The starting design was a 63-residue minibinder that rested its second and third helices against a largely helical site on YgaV, a putative HTH-type transcriptional regulator. All structures and binding outcomes described here came from computational prediction, not from measurement.

Target: MREIEKAKIISKLLRVLSNENRLVIVCYLIEKPMTVSELHEKMSYLTQPALSQHLSILKANRILDSNKSGLTITYFIRDERIVNVIQVLKENYCK

Starting design: MMTKREMARESFSPLAKEYGLSEEALELFVDAFVEGVPDDDAETYLQIFVAFVREFAEEMKRQ

Binder helix 2 ran along the target's N-terminal helix, from E3 to R15. Helix 3 set F52 among target L13, L14, L17, I82 and V85, and reached target Y93 through T44. Edits always refer to binder residues.

The first mutant, A51F/F56E, had far lower predicted affinity, and no reliable complex emerged. A51 had sat against target V85, and F56 had covered target E3, K6 and A7. A ring may have crowded the first site, or glutamate may have been repelled by E3 at the second.

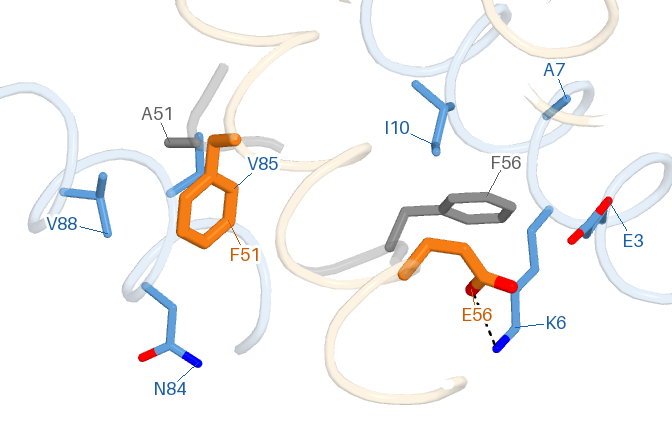
A51F and F56E near target E3, K6, A7 and V85, with old side chains gray, new ones orange and target residues blue. These views use one predicted model apiece and draw its polar contacts as dashes; the description keeps to bonds found in a majority of the models.

L28E/I48L raised predicted affinity. On helix 2, L28 had lain against target A7 and K8; glutamate instead formed a salt bridge with K8, hydrogen-bonded to S11 and touched I4, plausibly a better match for this partly polar surface. L48 kept isoleucine's contacts with target L23 and L89 and added a backbone hydrogen bond to Y93. Either edit could have helped, and both were carried forward in the best design so far.

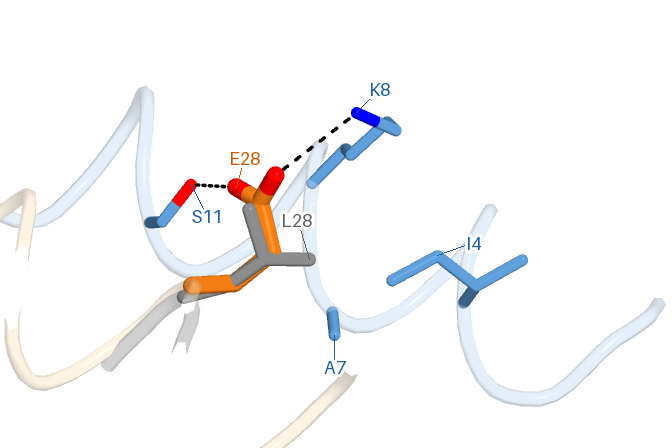
L28E beside target I4, A7, K8 and S11.

E28Y/F29H was predicted to be very harmful, and its placement was uncertain. Tyrosine removed the charge that had paired with target K8, while histidine put a polar ring where F29 had met target A7, I10 and L14. Both losses could have mattered.

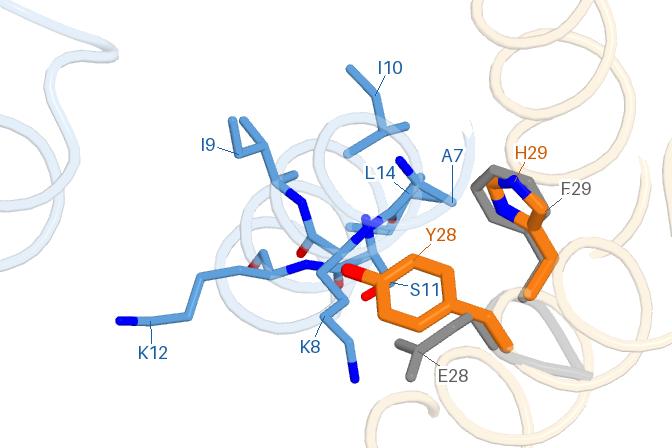
E28Y and F29H overlaid on the earlier pose, near target A7, K8, I10, S11 and L14.

With L21F/E59T, predicted affinity was lower. Loop residue 21 only grazed target E3, before and after. E59, however, had been forming a salt bridge with target K6, whereas the short, neutral threonine merely brushed K6 and N84. The lost charge pair seemed the likelier cause.

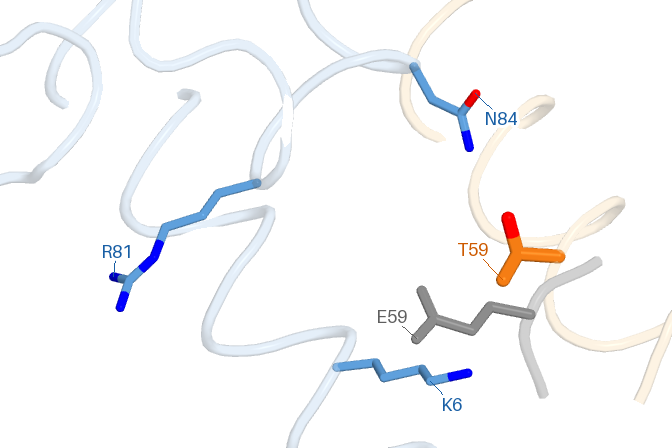
E59T with target K6, R81 and N84.

Predicted affinity fell steeply for F29Y/F52L, which could not be docked with confidence. Tyrosine added a hydroxyl to a ring in nonpolar surroundings, and leucine probably filled less of the hydrophobic patch that F52 had occupied around target L13, L14 and L17.

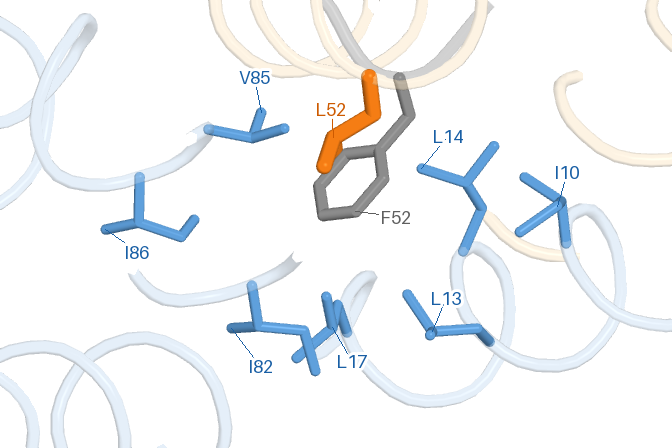
F52L superimposed on the earlier pose, among target L13, L14, L17, I82 and V85.

L21R/T44N was also predicted to do serious harm, yielding no dependable pose. L21 had hardly reached the target, so arginine may have disturbed the binder's own packing. T44 had leaned on target Y93, and the more polar asparagine may have suited that ring less well.

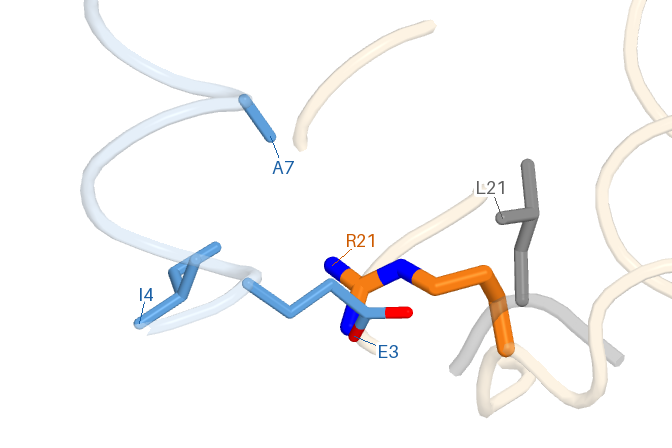
L21R mapped onto the earlier pose, near target E3, I4 and A7.

V37L/F49M gave much lower predicted affinity and no trustworthy arrangement. V37, in a loop, had only skimmed target S18, while F49 had rested on target L14. Both edits kept hydrophobic character, so shape may have mattered, although these sparse contacts did not explain so large a drop.

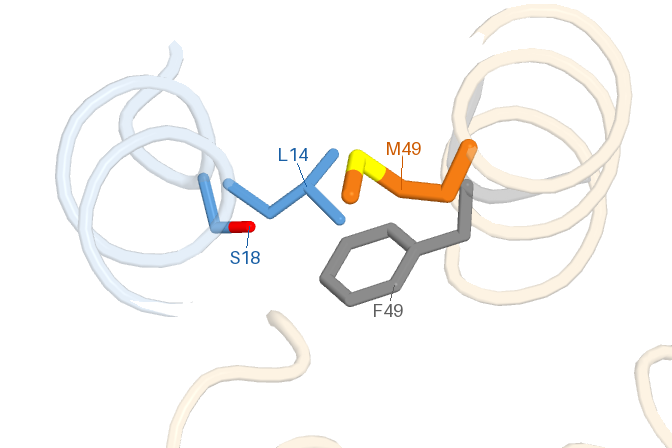
F49M shown on the earlier pose, with target L14 and S18.

For F29V/F56E, predicted affinity was far lower, and the binding mode was unresolved. The edits removed both rings flanking target A7. Valine probably could not match the reach of F29 toward target I10 and L14, and glutamate again introduced a like charge near target E3.

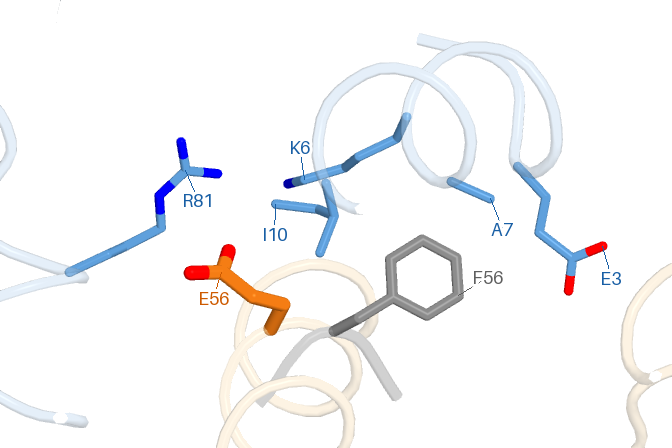
F56E laid over the earlier pose, near target E3, K6, A7 and I10.

Y45L/F49L was predicted to be strongly harmful, with no credible complex. Y45 had contacted target S18 and L23 and hydrogen-bonded to the backbone of E20, something leucine's side chain cannot do. The smaller residue at 49 may also have covered target L14 less well.

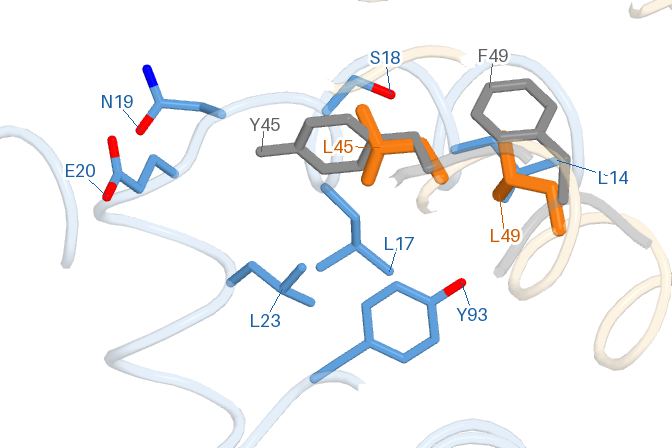
Y45L and F49L on the earlier pose, beside target L14, S18, E20 and L23.

Q47V/L48N sharply reduced predicted affinity and left the pose in doubt. Valine could not reproduce the hydrogen bond from Q47 to target N92, and asparagine put an amide where L48 had met target L23 and L89. Each edit seemed to oppose the polarity of its site.

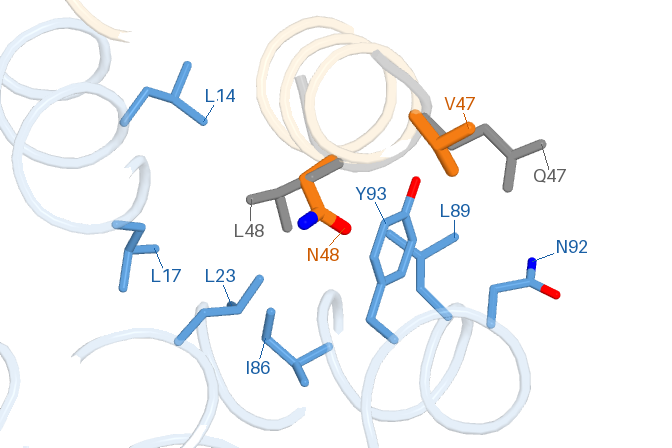
Q47V and L48N overlaid on the earlier pose, near target L23, L89, N92 and Y93.

A32L/Q47F had much lower predicted affinity too, and no convincing placement. A32 had fitted against target S11 and R15, where leucine may have been too bulky. Phenylalanine at 47 had no polar group to offer target N92.

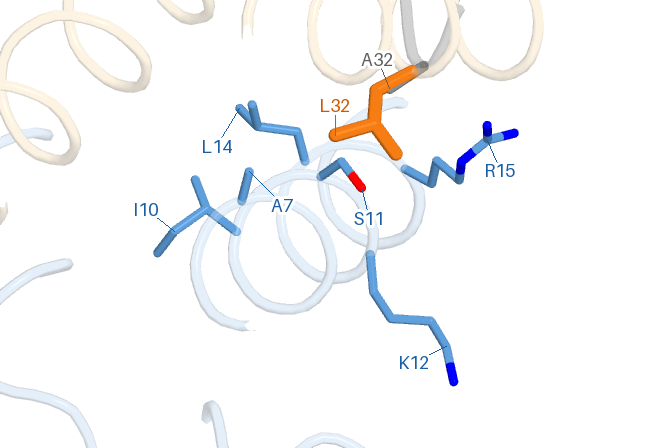
A32L superimposed on the earlier pose, facing target S11, L14 and R15.

Q47H/F56L was predicted to be very harmful. Histidine made no lasting target contact, so the bond to N92 disappeared. L56 touched target I10 in place of E3, K6 and A7. Farther away, binder E35 lost its packing against target R15, and E28 traded its hydrogen bond to target S11 for one involving backbone, suggesting that the whole interface had shifted.

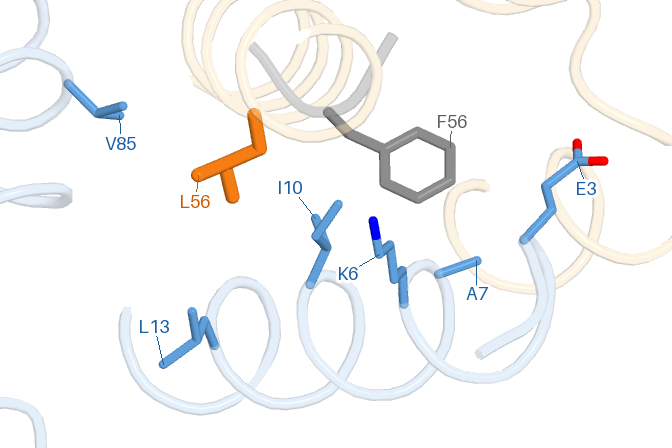
F56L with target E3, K6, A7 and I10.

Predicted affinity dropped heavily with L21H/E28D, for which no secure pose was found. Aspartate kept the negative charge but is one carbon shorter, perhaps too short to engage target K8 and S11 together. Histidine at the peripheral position 21 could also have contributed.

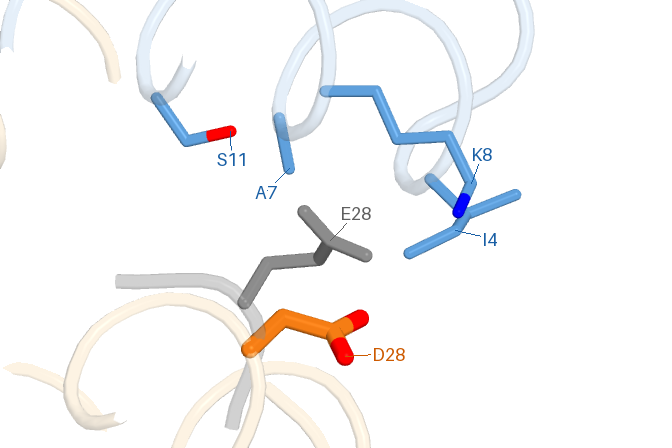
E28D mapped onto the earlier pose, near target I4, K8 and S11.

G36S/T44F was predicted to be helpful. G36, on helix 2, had only grazed target S18, whereas serine rested against R15. F44 retained threonine's packing and backbone hydrogen bond with target Y93 and also reached L23, plausibly burying more nonpolar surface. The separate contributions were unknown, and both edits joined L28E/I48L in the best design so far.

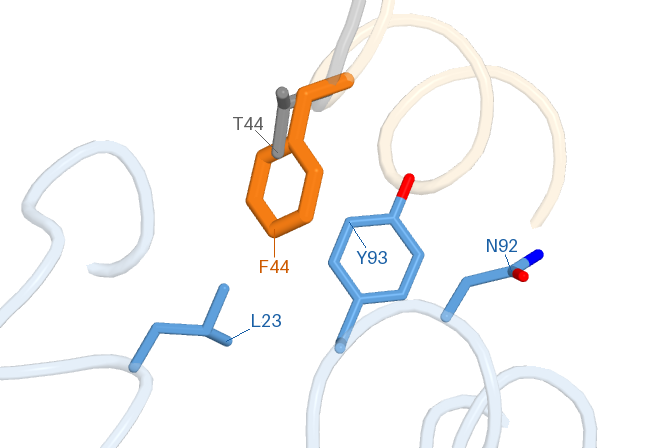
T44F beside target L23, N92 and Y93.

Against that design, Q47L/E59D had far lower predicted affinity. Leucine gave up the hydrogen bond to target N92 and the packing on Y93, only brushing L89. Aspartate paired with target R81 instead of K6. Binder F44 and L48 gained contact with L89 but lost their backbone bonds to Y93, and E28 lost its salt bridge to target K8. The new contacts apparently did not compensate.

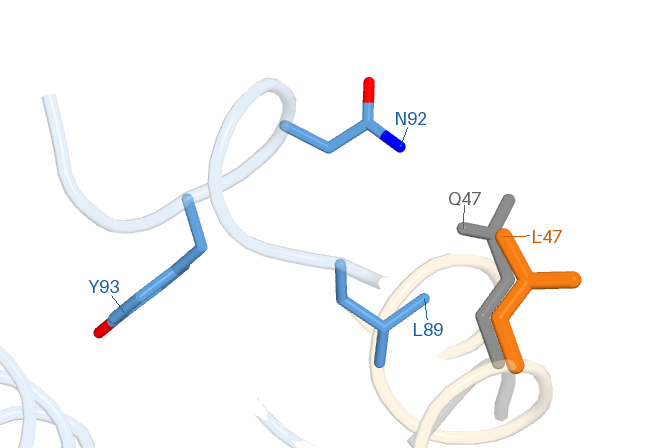
Q47L with target L89, N92 and Y93.

F29L/D31N was predicted to be severely harmful. F29 had lain against target A7, I10 and S11, which leucine touched only lightly, while residue 31 remained at the fringe of target R15. Despite added packing on target L23 and L89, the E28 salt bridge, the F44 bond to target Y93 and the Y45 bond to target E20 all vanished. A looser fit at 29 may have unsettled the interface, though the lost charge at 31 could have contributed.

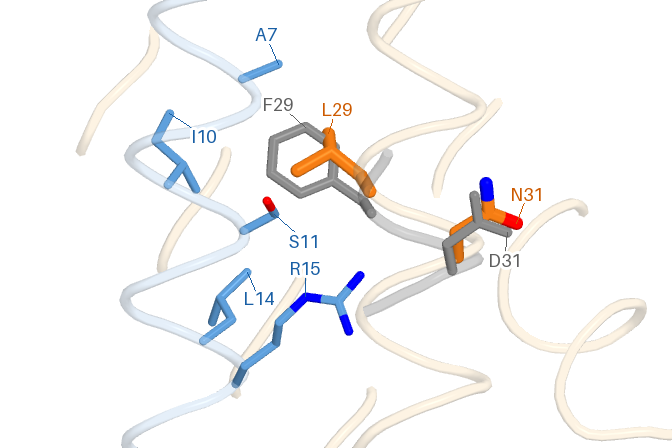
F29L and D31N near target A7, I10, S11, L14 and R15.

The best design overall was L28E/G36S/T44F/I48L, with higher predicted affinity than the start and a confidently modelled interface.

Final design: MMTKREMARESFSPLAKEYGLSEEALEEFVDAFVESVPDDDAEFYLQLFVAFVREFAEEMKRQ

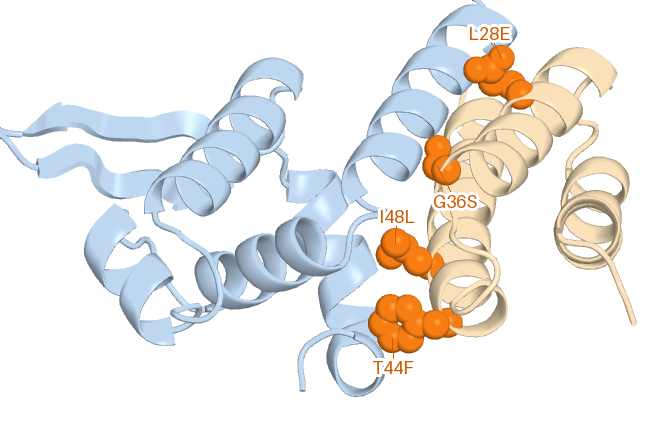
The whole final complex, with the target pale blue, the binder pale orange and side chains that differ from the start as orange spheres.

Because edits came in pairs, lessons about single positions remained inferences. The predictions favored an aromatic core on the binder: F29 against target A7 and I10, F49 on L14, F52 in the patch formed by L13, L14, L17, I82 and V85, and F56 over E3, K6 and A7. Near target L23 and Y93, they favored hydrophobic side chains, with phenylalanine at binder position 44 and leucine at 48.

Around that core, the predictions favored polar groups with enough reach: binder E28 for target K8 and S11, E35 for R15, E59 for K6, Q47 for N92, and Y45 for the E20 backbone. Small residues at binder positions 32, 36 and 51 accompanied this fit. The changes to avoid, on this computed evidence, were shrinking the core rings or making them polar, shortening the glutamates at 28 and 59, replacing Q47, and adding bulk at 32 or 51.